# Tuning a nanobody against ALG13

The starting design was a 120-residue nanobody against UDP-N-acetylglucosamine transferase subunit ALG13 from Bacillaceae. All structures and binding outcomes here were computed, not measured.

Target sequence: MIIQKEIEIMVQHIIRELIVEFGKCETEAKELIKKSGAVKSLMEDPIGFHESPYHWALSILTDADDLETLEKYLSQQ

Starting nanobody: EVQLVESGGGLVQPGGSLTLSCAASGSNIDNPGYAWYRQAPGKKRELVAGIYSRGKTFYMDSVKGRFTISRDNAKNSVYLQMNSLRAEDTAVYYCAAFIRDGRFRFKLYWGQGTLVTVSS

Modelled complex:
């Protein structure tokens, strides 16, 4: 099914953002995505595909109460 | 639509104190985080302090122990108490609100700035 492939692609982009922009390792990034329920959200409401991987990563980290990541984000503004 | 209005800036001597205020108004301002930034002439804007929606705070190293950020949710306001002011604290100070806009988006809203001058 084409939607599963699109979810896999989006997840890879979100992993890349978590690693590159937010300093996570790959294992940590995968755990954050799993805990966030992002796959379930994309399956249930495809409007999430219109959101950038950067904003997904930020939302995931904010929901996980990652204060260091929020400080980094705010510092770059 | 969110509007932020800063106040409390002015001229103060080194070692003095000043309290900055920022009032947020507009639709959908439920549960924001807030931050204060500053920009000195010819320098990049820099984060000074922030307060998360759940009350946790953070500060840049150079202001720790001198500045205190606080919030009053009933008034949709955030404050920056600045003590032991130094010449290098001279800058335009900006209030920002960090608000969840929808399921997958954040927006960052900015005030107009208030000038703080620390000079003998």
């Amino acid at each position: 099914m084409i939607i599963q492939k699109e979810i896999e692609i989006m997840v890879q982009h979100i992993i890349r953002e978590l690693i590159v922009e937010f300093g996570k390792c790959e294992t940590e990034a995968k755990e954050l995505i799993k805990k966030s329920g992002a796959v379930k959200s994309l399956m249930e409401d495809p409007i999430g595909f219109h959101e950038s991987p950067y904003h997904w990563a930020l939302s995931i980290l904010t929901d996980a109460d990652d204060l260091e990541t929020l400080e980094k984000y705010l510092s770059q503004q | 639509e969110v509007q932020l209005v800063e106040s409390g800036g002015g001229l103060v001597q080194p070692g003095g104190s000043l309290t900055l205020s920022c009032a947020a108004s507009g639709s959908n301002i439920d549960n924001p985080g807030y931050a204060w930034y500053r920009q000195a002439p010819g320098k990049k804007r820099e984060l000074v302090a922030g307060i998360y929606s759940r009350g946790k705070t953070f500060y840049m190293d150079s202001v720790k122990g001198r500045f205190t950020i606080s919030r009053d949710n009933a008034k949709n306001s955030v404050y920056l108490q600045m003590n032991s002011l130094r010449a290098e604290d001279t800058a335009v100070y900006y209030c920002a609100a960090f608000i969840r806009d929808g399921r997958f988006r954040f927006k960052l809203y900015w005030g107009q700035g208030t000038l703080v001058t620390v000079s003998s």

Residues are numbered sequentially along each chain, without an antibody scheme, and all substitutions were in the nanobody.

At the start, framework residues Y37, R45, L47 and W110 met the target's C-terminal end at L74, S75 and Q77. The CDR2 loop lay against target L67, L70, E71 and L74. In CDR3, F104 and F106 rested on the target's helices, while R100 and R105 formed salt bridges with target D63 and E51. Each variant was built on the best design so far, the template, and compared with it.

Variant 1 changed F to L at position 58 in CDR2, where the ring had rested on target E71 and L74. By the model, it was less likely to bind, and the template stayed. No reliable pose emerged, so contacts could not explain the result.

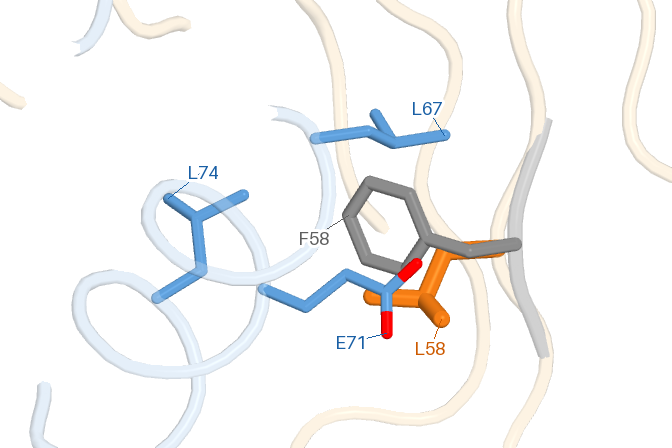
F to L at position 58, overlaid on the earlier pose, with the old side chain gray, the new one orange, and target L67, E71 and L74 blue. Throughout, dashed lines are the polar contacts of just the one model drawn; the description keeps to bonds found in a majority of the models.

Variant 2 changed Y to G at position 52, removing a CDR2 ring that touched target L70. The model judged it more likely to bind, and it became the template. Glycine only grazed target L67 and L70, but binder S53 gained a hydrogen bond to target D65, and binder P32 and A35 reached target T62 and L74. Removing bulk probably let the neighbors settle closer.

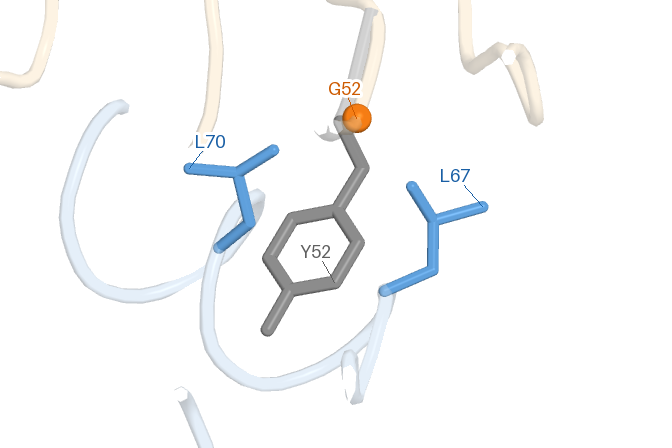
Y to G at position 52 beside target L67 and L70, with the old binder overlaid on the new pose.

Variant 3 changed R to T at position 54 in CDR2, where arginine had formed a salt bridge with target D65. Binding became more likely in the model, and the substitution was kept. Threonine hydrogen-bonded to that aspartate through both side chain and backbone, suggesting that a short polar residue could satisfy it without a charge.

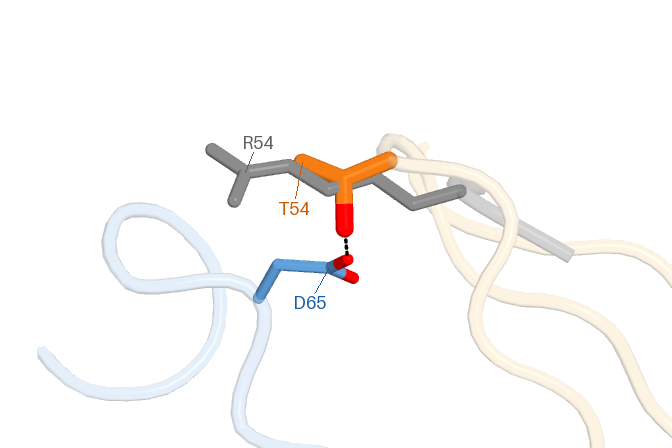
R to T at position 54, next to target D65.

Variant 4 combined D to S at position 30 with S to K at position 53. The first, in CDR1, had no lasting target contact, while the second had hydrogen-bonded to target D65. The pair was predicted more likely to bind and became the template. S30 made no steady contact either, but K53 kept a backbone bond to target D65 and added a salt bridge and hydrogen bond to target D63. Lysine plausibly suited this acidic patch, though neither substitution was tested alone.

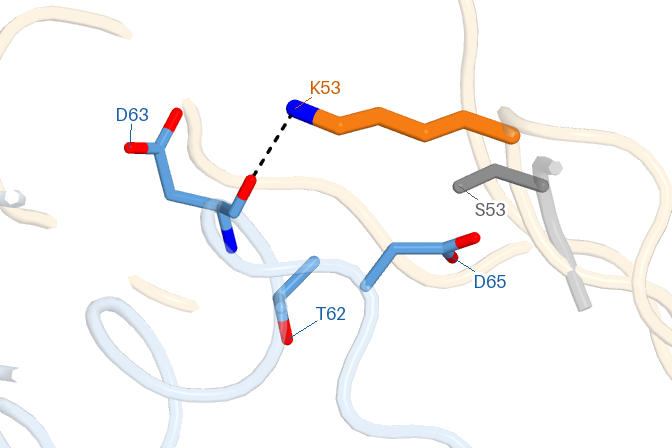
S to K at position 53, with target T62, D63 and D65.

Variant 5 changed F to P at position 104, whose CDR3 ring had nestled among target D45, I47, G48, E51 and W56. The model rated it far less likely to bind, and it was dropped. Of those partners, proline retained only E51 and W56, although the backbone bond to target S59 survived. Its small ring probably could not cover the same surface.

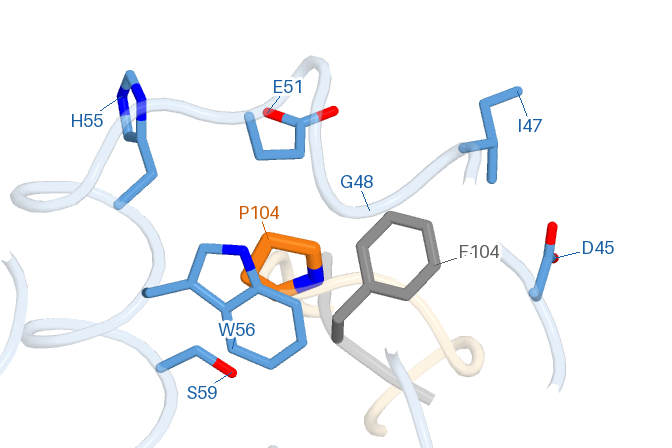
F to P at position 104, among target D45, I47, G48, E51 and W56.

Variant 6 changed G to I at position 33, a CDR1 site without steady target contact. It was less likely to bind, by the model, so glycine stayed. Isoleucine reached target L67, but binder K53 traded some contacts with target D63 for contacts with T62. The added bulk may have displaced CDR2.

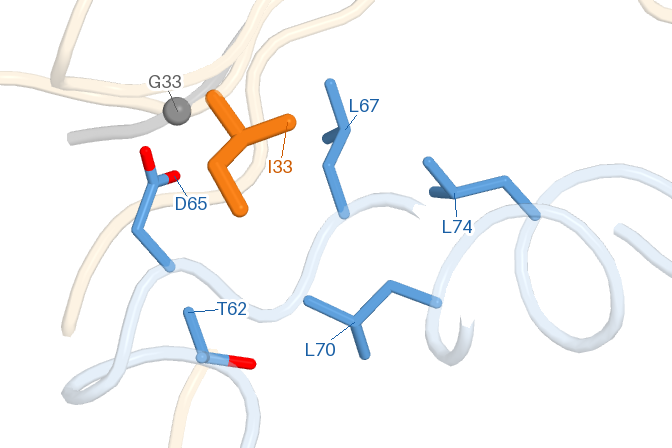
G to I at position 33, near target T62, D65, L67, L70 and L74.

Variant 7 revisited F to L at position 58, where the template's ring now touched target L67, E71 and L74. Predicted binding became far less likely, and the template stood. Leucine touched target L67, E68 and E71 but missed L74, and binder Y37 lost its hold on target L74 and Q77. The ring seemed to help seat the adjoining framework.

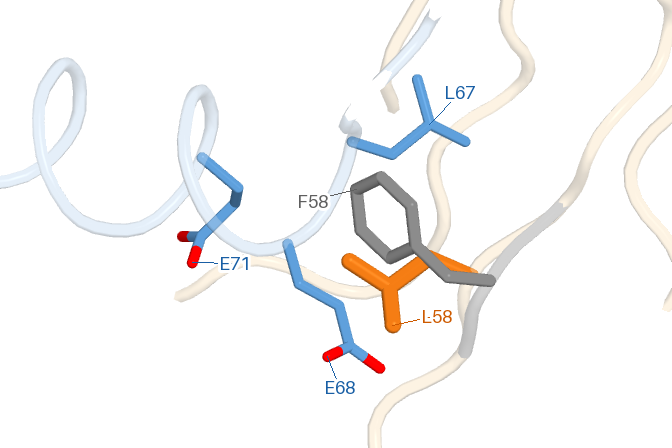
F to L at position 58 near target L67, E68 and E71, with the old binder overlaid on the new pose.

Variant 8 paired F to L at position 98 with F to I at position 106, both in CDR3. F98 had touched target L67, L70 and L74, and F106 had touched target L58, S59 and Y73. The model found the pair far less likely to bind, and neither was kept. L98 met only target Y73, while I106 met target S59 and T62. Both had left their leucine partners, a plausible cost that could not be divided between them.

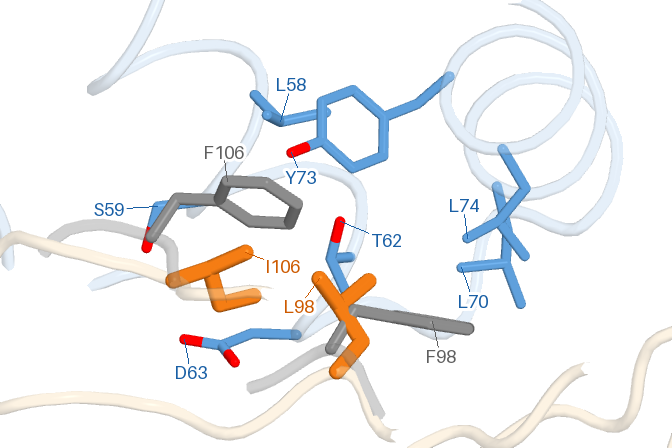
F to L at position 98 and F to I at position 106, with target L58, S59, T62, L70, Y73 and L74.

Variant 9 changed K to S at position 56 in CDR2, where lysine had hydrogen-bonded to the backbone of target D65. This was computed to be far less likely to bind, and lysine remained. Serine touched target L67 instead, and binder F98 and R100 lost contacts. It was probably too short to reach the target's backbone.

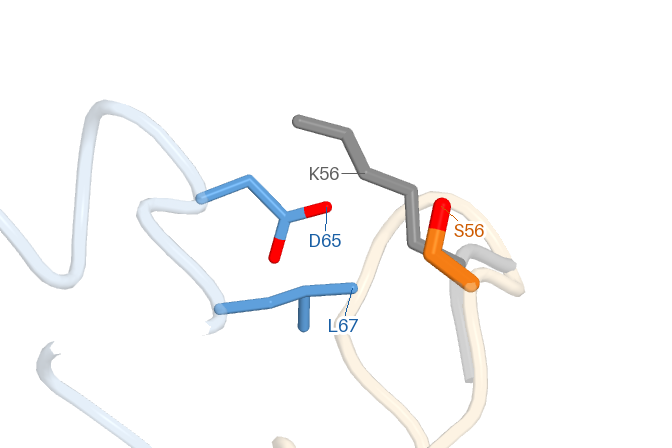
K to S at position 56, beside target D65 and L67.

Variant 10 changed F to L at both positions 58 and 98, whose rings had together covered target L67, L70, E71 and L74. By the model it was far less likely to bind, and it was set aside. Binder L58 shifted toward target E68, L98 merely brushed target T62, and binder Y37 again lost its grip. The substitution at 58 had been very costly alone, leaving the role of 98 unclear.

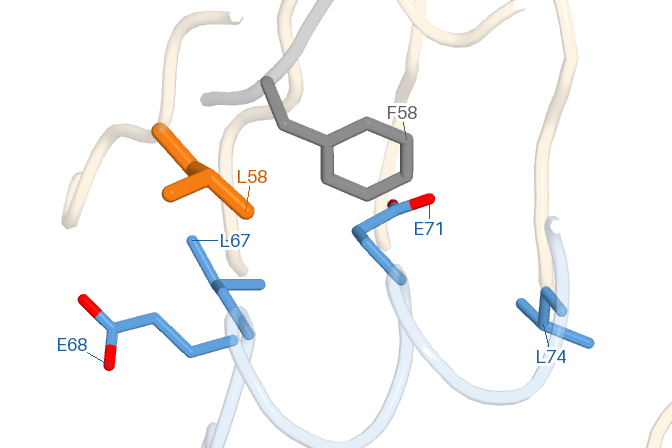
F to L at position 58, with target L67, E68, E71 and L74.

Variant 11 changed I to V at position 99, a CDR3 residue that had only skimmed target T62. The model made it far less likely to bind, so isoleucine stayed. Valine had no steady contact, and neighboring F98 and R100 lost their links to target L67 and S36. Direct contacts did not explain so large a drop; isoleucine may have supported the loop's shape.

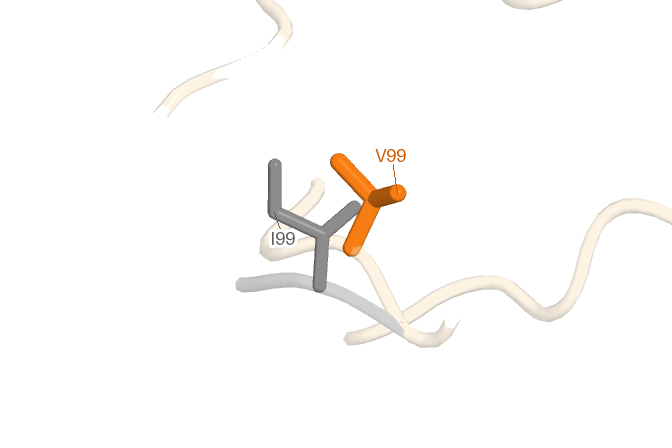
I to V at position 99, with the old binder overlaid on the new pose and no target residue near enough to draw.

Variant 12 combined K to H at position 53 with F to M at position 98. Lysine had engaged target D63 and D65, and phenylalanine target L67, L70 and L74. The variant was less likely to bind in the model and was not kept. H53 hydrogen-bonded to the target backbone at T62 and D63 but made no salt bridge, while M98 touched only target Y73. Losing either the charge pair or the leucine contacts could have mattered.

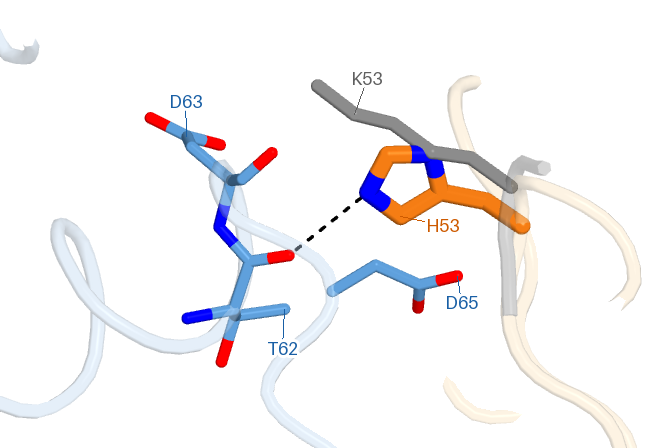
K to H at position 53, near target T62, D63 and D65.

Variant 13 changed F to K at position 58, replacing the ring on target L67, E71 and L74. Binding was modelled as far less likely, and phenylalanine remained. Lysine kept target L67 and formed a salt bridge with E68, but binder Y37 and R45 lost their hydrogen bonds to the target's backbone. A new charge pair apparently could not replace the ring's packing.

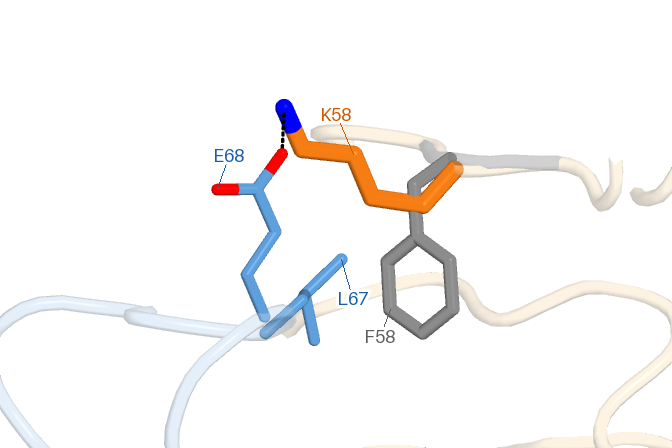
F to K at position 58 beside target L67 and E68, with the old binder overlaid on the new pose.

Variant 14 changed only F to I at position 106, whose ring had lain on target L58, S59 and Y73. It was far less likely to bind, by the model, and was discarded. Isoleucine touched just target T62, and several framework contacts disappeared. The shorter, branched side chain probably could not span the ring's site.

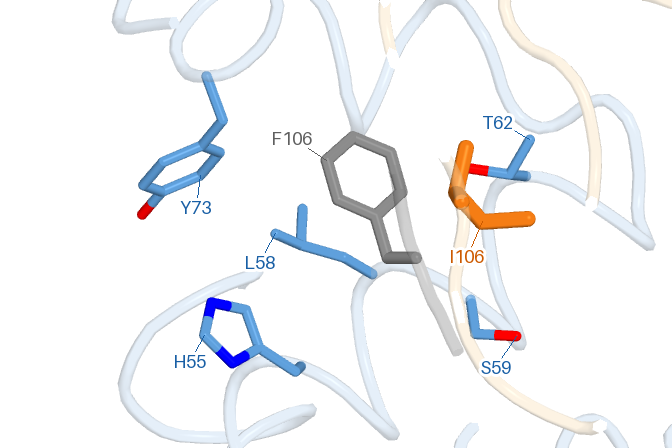
F to I at position 106, among target H55, L58, S59, T62 and Y73.

Variant 15 paired K to S at position 53 with R to D at position 105 in CDR3. K53 had held target D63 and D65, while R105 had lightly touched target I47, E51 and S59. The prediction was that it was far less likely to bind, and the template held. S53 bonded only to target D65, and D105 had no steady partner. Losing two positive charges and adding a negative one likely suited this acidic surface poorly, though the substitutions' effects were not separated.

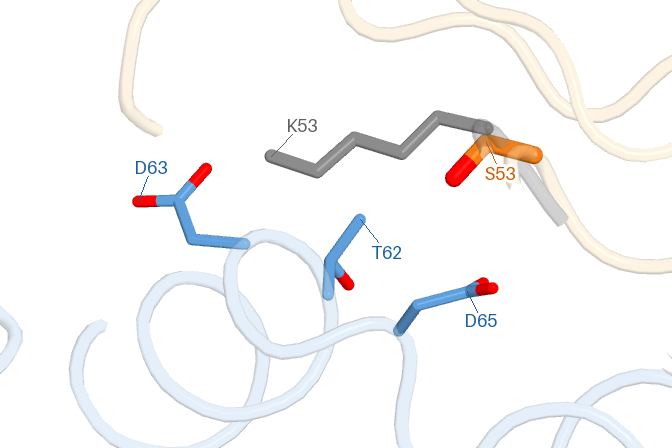
K to S at position 53, with target T62, D63 and D65.

Variant 16 changed T to R at position 54, where threonine had hydrogen-bonded to target D65. The model found it about as likely to bind, and threonine stayed. Arginine formed a salt bridge with target D65 and a hydrogen bond to the backbone of target A64, while binder K56 lost its bond to D65. These changes may have cancelled, and threonine's earlier advantage perhaps depended on the surrounding sequence.

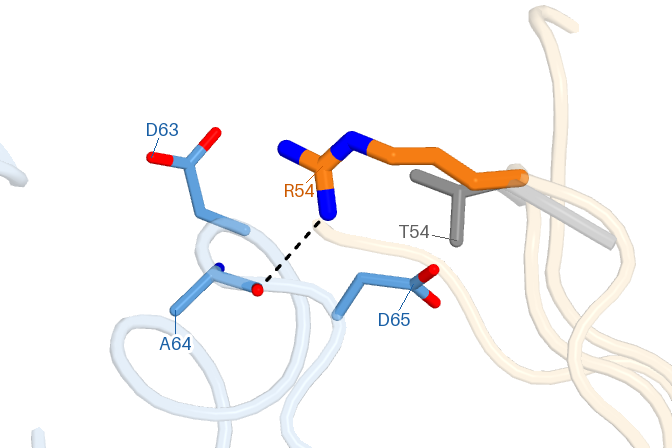
T to R at position 54, beside target D63, A64 and D65.

The best design was variant 4, which the model rated far more likely to bind than the start, with a confidently predicted interface. It carried D to S at position 30, Y to G at 52, S to K at 53 and R to T at 54.

Final nanobody: EVQLVESGGGLVQPGGSLTLSCAASGSNISNPGYAWYRQAPGKKRELVAGIGKTGKTFYMDSVKGRFTISRDNAKNSVYLQMNSLRAEDTAVYYCAAFIRDGRFRFKLYWGQGTLVTVSS

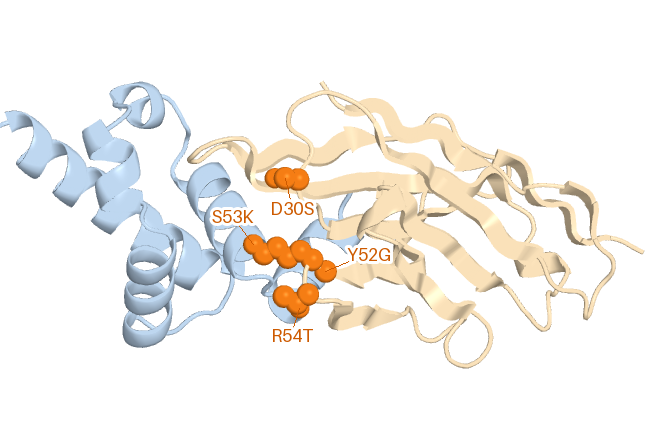
The final complex, with the target pale blue, the binder pale orange and side chains that differ from the start as orange spheres.

The predictions favor aromatic rings at binder positions 58, 104 and 106, spread across the target's helices. F98 on the target's leucine patch probably belongs with them, although it was never changed alone. Framework Y37 and R45 hold the backbone at the target's end.

In CDR2, the predictions favor glycine at 52 and hydrogen-bond donors facing target D63 and D65: threonine or, in the final setting, arginine at 54, lysine at 56, and probably lysine at 53. They argue against replacing the rings with smaller or charged side chains, adding bulk at 33, trimming isoleucine at 99, or making the binding face more negative.